User: The target is a MarR family DNA-binding transcriptional regulator from Terribacillus.

Target sequence: MNTRNDELGLLLSRTYLSLKRETSRMLQQFELTPEQFSLVAELDKQDDVTQKELADVTEREQTTVTKIVDKLVKKGLVSRRHDPHDRRAIRLLITDAGRQLVCEIIPKVDEIETNAYQGFHQEDIKTLHTLIRKLHQNLQ

Starting binder: QESEEEEEERREREFARFMARWRASIKAQGGRLPKPYLKYLERRASYELTPEQAAEFLAELKAYEANQ

Predicted complex (target, then binder):
């Protein structure tokens, strides 16, 4: 076994890509990409944010967020309105249709995660989340 | 580093957002949320909320389920 091929960075990348591939296959039936779903799911968690705030929290470029949001607005999953405190800022809101779709999809994403955690104890899952959060914060 | 006061304020904002999300989901679905979604929220509460906050959410969840 080659230990350099098992470095944490490569393992994280491969794990992420595996999860993304499985999620993408599931999302096809809803006509969503993983990127589109991630933004509408983020708005389900934290509604009424600016495009800049959504870009920041998702760690995406603002131009990329704008393109994805345009598609979500056309699908009726997200709406835009002017920020009452800064007329140049556009605030993003999840629609009822968006929340309904997230409610339908999230359990399917949870099933993918549950299968990925097969054989884990609950404390190990909690520890893993804590360690990944710390690693991510160190990379900021 | 975050002070104790700043940490408590952040946790209260996160709880308020969690509860707002939960109540908005009920509204969007007409008060009929899928059981798998309720299970997902229960799991997220254990990771995102303090034990006291999670207990408050679970009390609302139980009341919601009793009214189905």
């Amino acid at each position: 076994m080659n230990t350099r091929n098992d470095e944490l960075g490569l393992l994280l990348s491969r794990t992420y890509l595996s999860l993304k591939r499985e999620t993408s296959r599931m999302l096809q039936q809803f006509e969503l990409t993983p990127e589109q779903f991630s933004l509408v799911a983020e708005l389900d968690k934290q509604d009424d944010v600016t495009q800049k705030e959504l870009a920041d929290v998702t760690e995406r470029e603002q131009t990329t967020v704008t393109k994805i949001v345009d598609k979500l607005v056309k699908k009726g999953l997200v709406s835009r309105r002017h920020d009452p405190h800064d007329r140049r800022a556009i605030r993003l809101l999840i629609t009822d249709a968006g929340r309904q779709l997230v409610c339908e999809i999230i359990p399917k994403v949870d099933e993918i995660e549950t299968n990925a955690y097969q054989g884990f104890h609950q404390e190990d899952i909690k520890t893993l989340h804590t360690l990944i959060r710390k690693l991510h914060q160190n990379l900021q | 580093q975050e002070s104790e006061e700043e940490e408590e304020e952040r946790r209260e904002r996160e709880f308020a957002r969690f509860m707002a999300r939960w109540r908005a989901s009920i509204k969007a679905q007409g008060g009929r949320l899928p059981k798998p979604y309720l299970k997902y929220l229960e799991r997220r509460a254990s990771y995102e909320l303090t034990p006291e906050q999670a207990a408050e959410f679970l009390a609302e969840l139980k009341a919601y389920e009793a009214n189905q």

All structures and outcomes here are computed, and none has been checked by experiment.

The first candidate is Arg21→Tyr/Pro36→Ile. How does it fare?

Model: It is predicted to be very harmful, with no reliable binding mode. In the parent, Arg21 on the binder's first helix forms a salt bridge with target Asp44 and lies against Lys45, while Pro36 on the second helix meets target Pro107. Tyrosine cannot keep that charge pairing, but either mutation could be responsible.

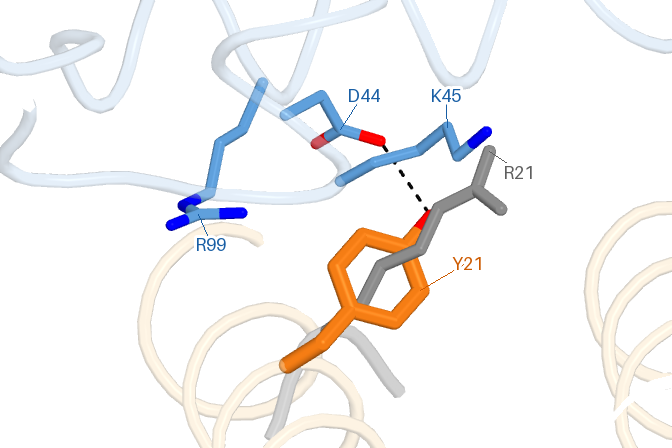
Arg21→Tyr near Asp44, Lys45 and Arg99, with the old side chain gray, the new one orange and target residues blue. Only one of the repeated predictions is pictured each time, with dashes for its possible hydrogen bonds; only those that persist from model to model count as bonds in the text.

User: What about Leu33→Lys/Tyr40→Met?

Model: The modelled interaction gets weaker, and the binder's placement becomes uncertain. The parent's loop residue Leu33 only grazes target Cys103, whereas Tyr40 rests on target Ile106. Losing the ring or adding a charge may each cost something.

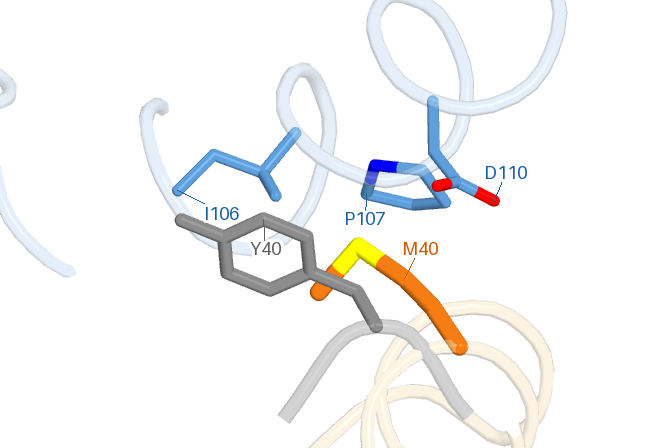
Tyr40→Met with target Ile106, Pro107 and Asp110.

User: And Arg21→His/Ser25→Glu?

Model: The prediction is much worse, without a dependable pose. Histidine is shorter than arginine and mostly uncharged, while glutamate puts an acid where Ser25 brushes target Asp44, Arg99 and Cys103. Both could sit poorly beside Asp44.

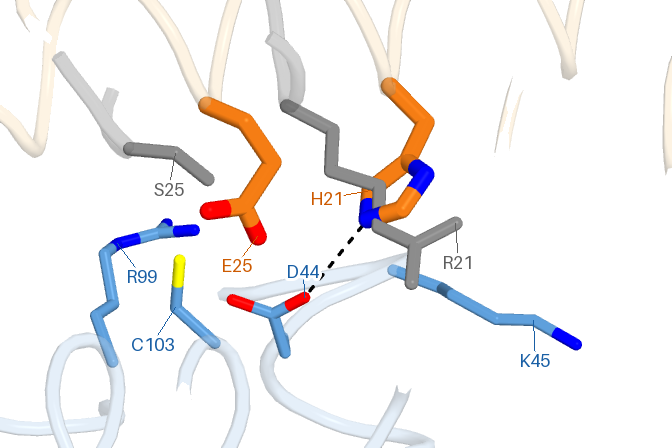
Arg21→His/Ser25→Glu with target Asp44, Lys45, Arg99 and Cys103.

User: What does Tyr47→Leu do?

Model: It is predicted to be harmless. Leucine lies against target Lys126 as tyrosine does, so the ring seems dispensable. Binder Tyr37 also picks up target Pro107, but the parent stays.

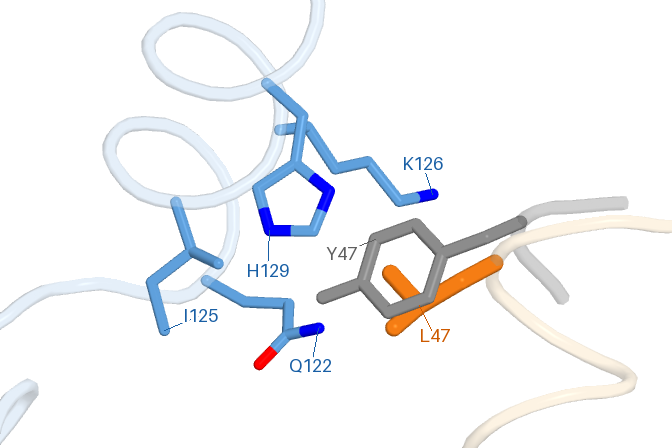
Tyr47→Leu with target Gln122, Ile125, Lys126 and His129.

User: How about Tyr37→Met?

Model: Modelled binding weakens. Methionine keeps this second-helix position against target Cys103 and Ile106, and binder Pro34 and Tyr47 gain contacts with target Cys103 and His129, respectively. The contacts don't explain the loss, though a rigid ring may fit this nonpolar patch better.

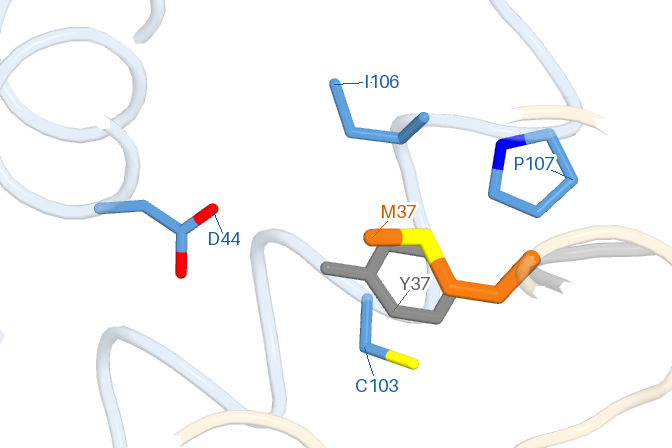
Tyr37→Met with target Cys103, Ile106 and Pro107.

User: Next is Tyr47→Phe/Lys62→Ala.

Model: Predicted binding is about the same, so the parent is kept. Phe47 lets go of target Lys126, and position 62, on the third helix, has no lasting target contact before or after. Neither position appears to carry the interface.

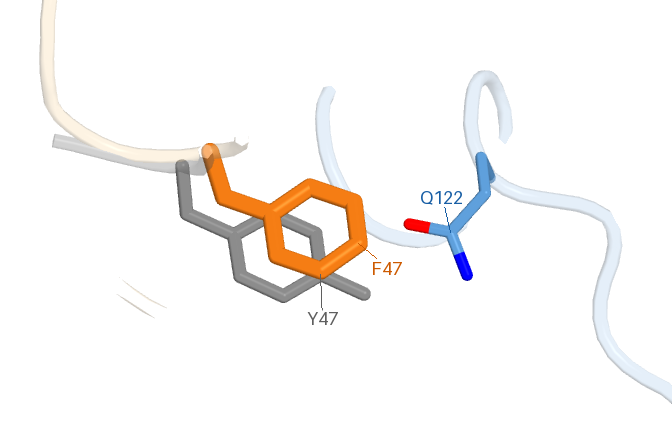
Tyr47→Phe near target Gln122, with the old binder laid onto the new pose.

User: What happens with Pro36→Asp?

Model: This is predicted to be helpful, and it becomes the parent. Aspartate meets target Pro107 just as proline does, so the contacts leave the gain unexplained. Aspartate often suits the beginning of a helix, which might matter here.

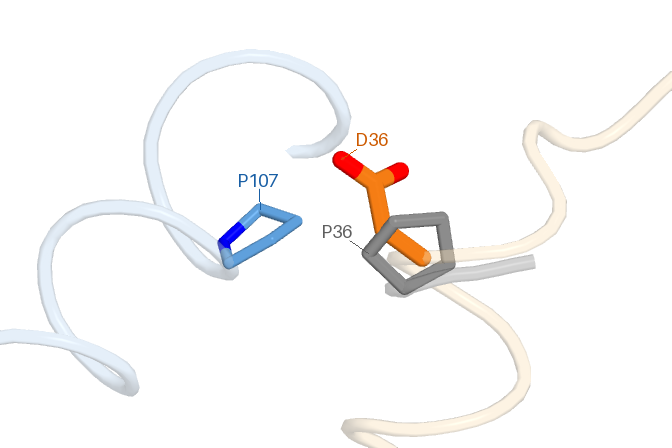
Pro36→Asp beside target Pro107.

User: And Asp36→Phe?

Model: The modelled interaction gets far weaker, with no trustworthy pose. The spot beside target Pro107 accepts compact proline or aspartate, so a large ring may crowd it.

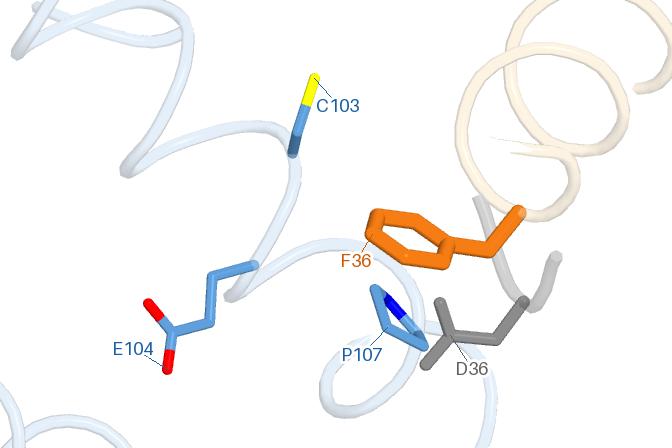
Asp36→Phe with target Cys103, Glu104 and Pro107.

User: How does Arg21→Asp fare?

Model: It is predicted to be severely harmful, and the binder has no settled placement. An acid replaces the salt-bridge partner of target Asp44, so repulsion is a likely cause.

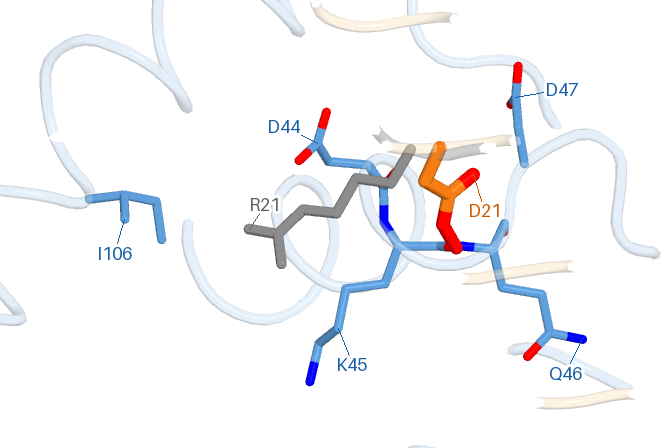
Arg21→Asp with target Asp44, Lys45, Gln46 and Asp47.

User: What about Arg17→Glu?

Model: Predicted binding gets weaker. Arg17, on the first helix, reaches Gln46 in a target loop. Glutamate only skims target Lys45, and the opposite charges apparently do not make up for the change.

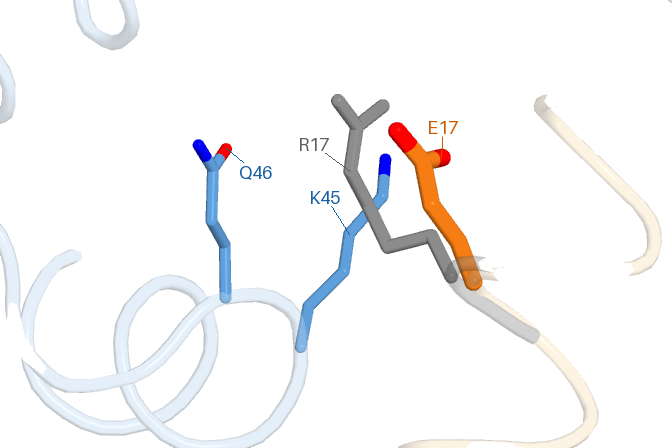
Arg17→Glu with target Lys45 and Gln46.

User: Next is Gln29→Asn/Arg32→Lys.

Model: The modelled interaction gets stronger, making this the new parent. Asn29, late in the first helix, keeps the contact with target Gln100 using a shorter amide. Loop position 32 has no persistent target contact either way. The contacts offer no explanation, and neither mutation can be credited alone.

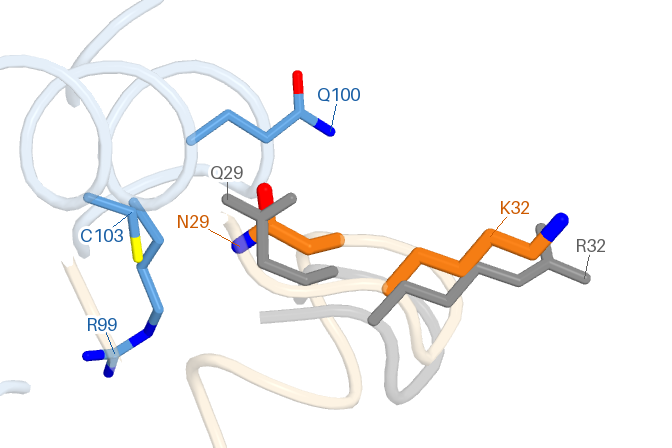
Gln29→Asn/Arg32→Lys with target Arg99, Gln100 and Cys103.

User: What does Tyr40→Leu/Tyr47→Asn do?

Model: It is predicted to do great harm, leaving the pose unresolved. In the parent, Tyr40 spans target Ile106 and Asp110, while Tyr47 only brushes Gln122 and Lys126. Position 47 tolerates other changes, so losing the Tyr40 ring is the likelier cause, though it is not isolated.

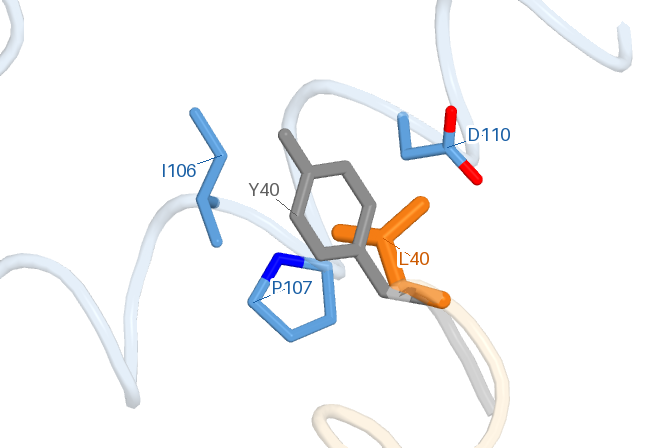
Tyr40→Leu with target Ile106, Pro107 and Asp110, the variant laid onto the earlier design's pose.

User: And Arg21→Glu/Asp36→Asn?

Model: Modelled binding drops sharply. Glu21 still touches target Lys45, but the salt bridge gives way to a like charge near Asp44. Asn36 stays against target Pro107, and binder Tyr47 gains target His129. Repulsion fits the Arg21→Asp result, although Asn36 may contribute.

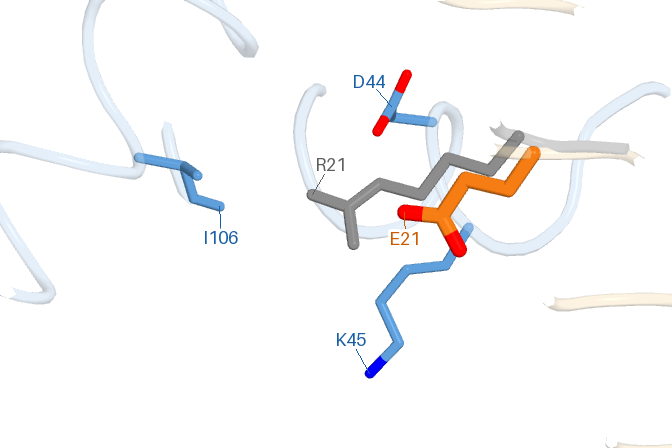
Arg21→Glu with target Asp44, Lys45 and Ile106.

User: How about Arg17→Gln/Arg21→Lys?

Model: The pair is predicted to be harmful. Gln17 loses target Gln46. Lys21 still touches target Asp44, but gives up the salt bridge and the Lys45 contact. Positive charge alone seems insufficient to replace arginine.

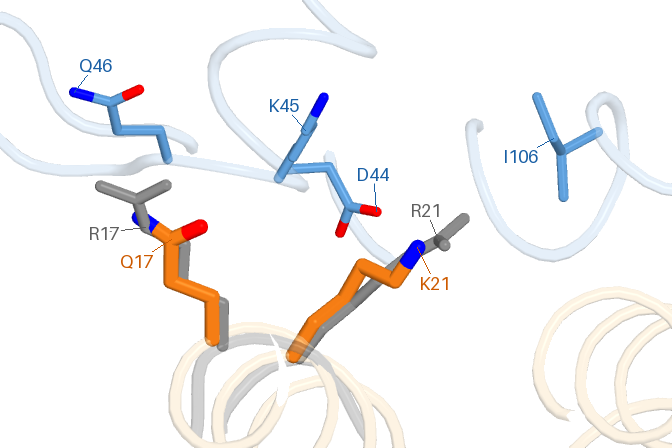
Arg17→Gln/Arg21→Lys with target Asp44, Lys45 and Gln46.

User: What happens with Lys35→Glu?

Model: The modelled interaction is essentially unchanged, and the parent stands. Neither side chain at this second-helix position engages the target steadily, which probably explains why reversing the charge matters little.

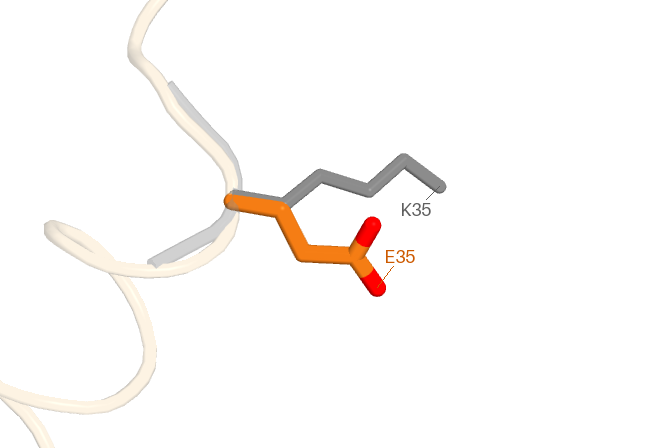
Lys35→Glu, with no target residue close enough to be drawn.

User: Next is Ser25→His/Arg43→His.

Model: The modelled interaction gets weaker. His25 turns light touches into firmer contact with target Asp44, Arg99 and Cys103, and hydrogen-bonds to Asp44. On the second helix, however, His43 loses arginine's salt bridge to target Asp110, and binder Tyr37 slips off target Ile106. Those losses may outweigh the gains, but the two mutations cannot be separated.

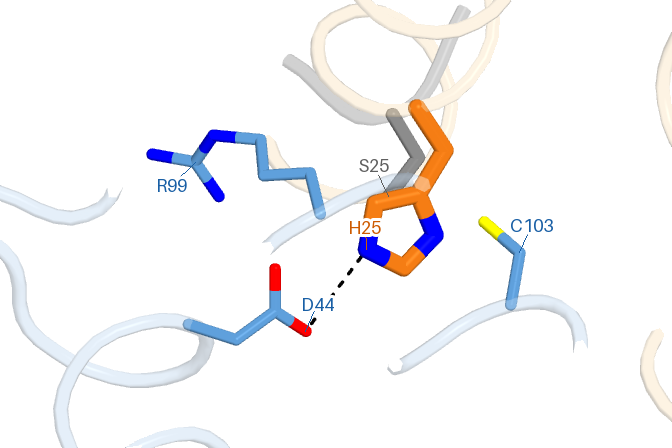
Ser25→His with target Asp44, Arg99 and Cys103.

User: And Tyr37→Val/Arg43→Ile?

Model: Predicted binding is far poorer, with no convincing pose. The parent's Tyr37 covers target Cys103, Ile106 and Pro107, probably too wide a patch for valine. Isoleucine cannot pair with target Asp110 as Arg43 does. Either loss could matter.

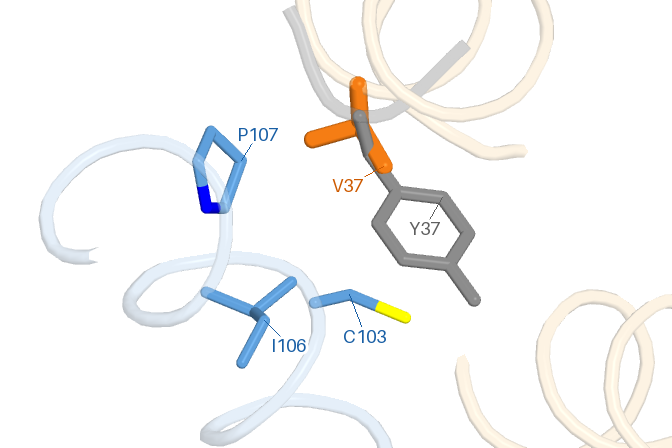
Tyr37→Val with target Cys103, Ile106 and Pro107, the variant laid onto the earlier design's pose.

User: What about Arg17→Gln/Arg21→Ser?

Model: This is predicted to be harmless, though it does not displace the parent. Gln17 holds target Gln46 here, while Ser21 hydrogen-bonds to the backbone of target Asp44 and touches Lys45. Binder Arg44 also comes against that lysine despite their like charges, and binder Tyr37 loses target Pro107.

Since Gln17 fares worse alongside Lys21, the difference points to position 21. A backbone hydrogen bond can apparently stand in for the salt bridge.

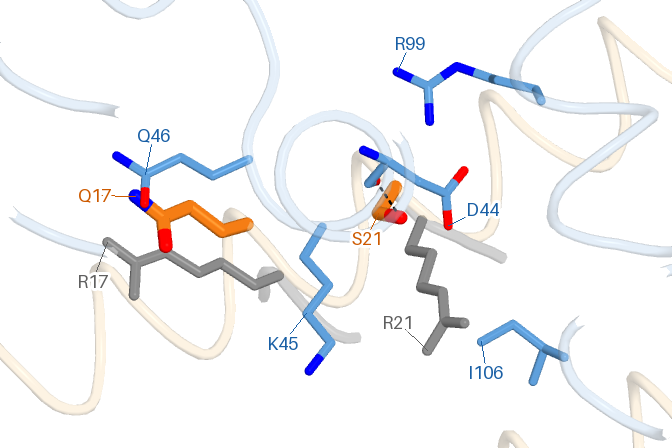
Arg17→Gln/Arg21→Ser with target Asp44, Lys45 and Gln46.

User: How does Ala28→Phe fare?

Model: It is predicted to be highly harmful, and no reliable pose emerges. Ala28, on the first helix, nestles against target Asp96 and Arg99, with a backbone hydrogen bond to Gln100. Such a close approach probably leaves no room for a ring.

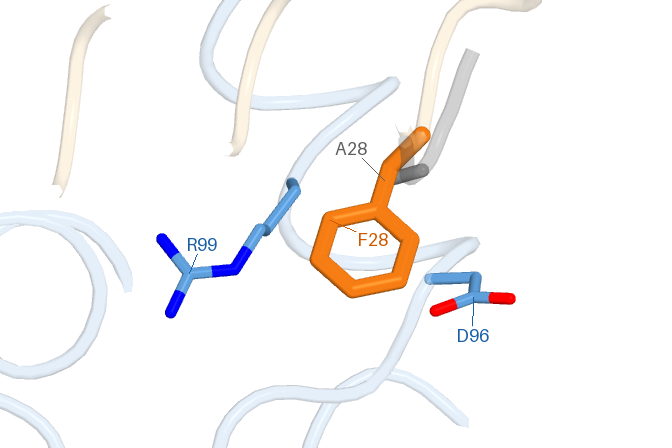
Ala28→Phe with target Asp96 and Arg99.

User: Which design is best overall?

Model: The one carrying Gln29→Asn/Arg32→Lys/Pro36→Asp. Its predicted binding is far better than the starting binder's, and its interface is modelled with confidence.

Final binder: QESEEEEEERREREFARFMARWRASIKANGGKLPKDYLKYLERRASYELTPEQAAEFLAELKAYEANQ

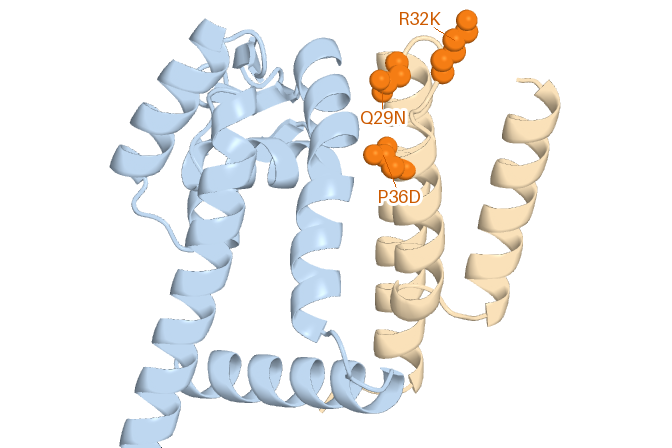
The whole final complex, with the target pale blue, the binder pale orange and the side chains that differ from the start as orange spheres.

User: What does this target want from a binder?

Model: On the binder's first helix, the predictions favor a polar bond from position 21 to target Asp44. Arginine supplies a salt bridge, and serine, paired with Gln17, does about as well through the backbone. Position 17 suits arginine, or sometimes glutamine, reaching target Gln46. Ala24 and Ala28 lie against target Arg99, and position 28 appears to need a small side chain. Asn29 beside target Gln100 is favored together with Lys32.

On the second helix, they favor Asp36 beside target Pro107, Tyr37 over Cys103, Ile106 and Pro107, and Tyr40 across Ile106 and Asp110, with Arg43 pairing with that aspartate. The evidence for positions 40 and 43 comes only from paired mutations. Positions 35, 47 and 62 tolerate some change.

The predictions argue against acids at 17 or 21, bulky rings at 28 or 36, and trading Tyr37 or Tyr40 for nonaromatic side chains.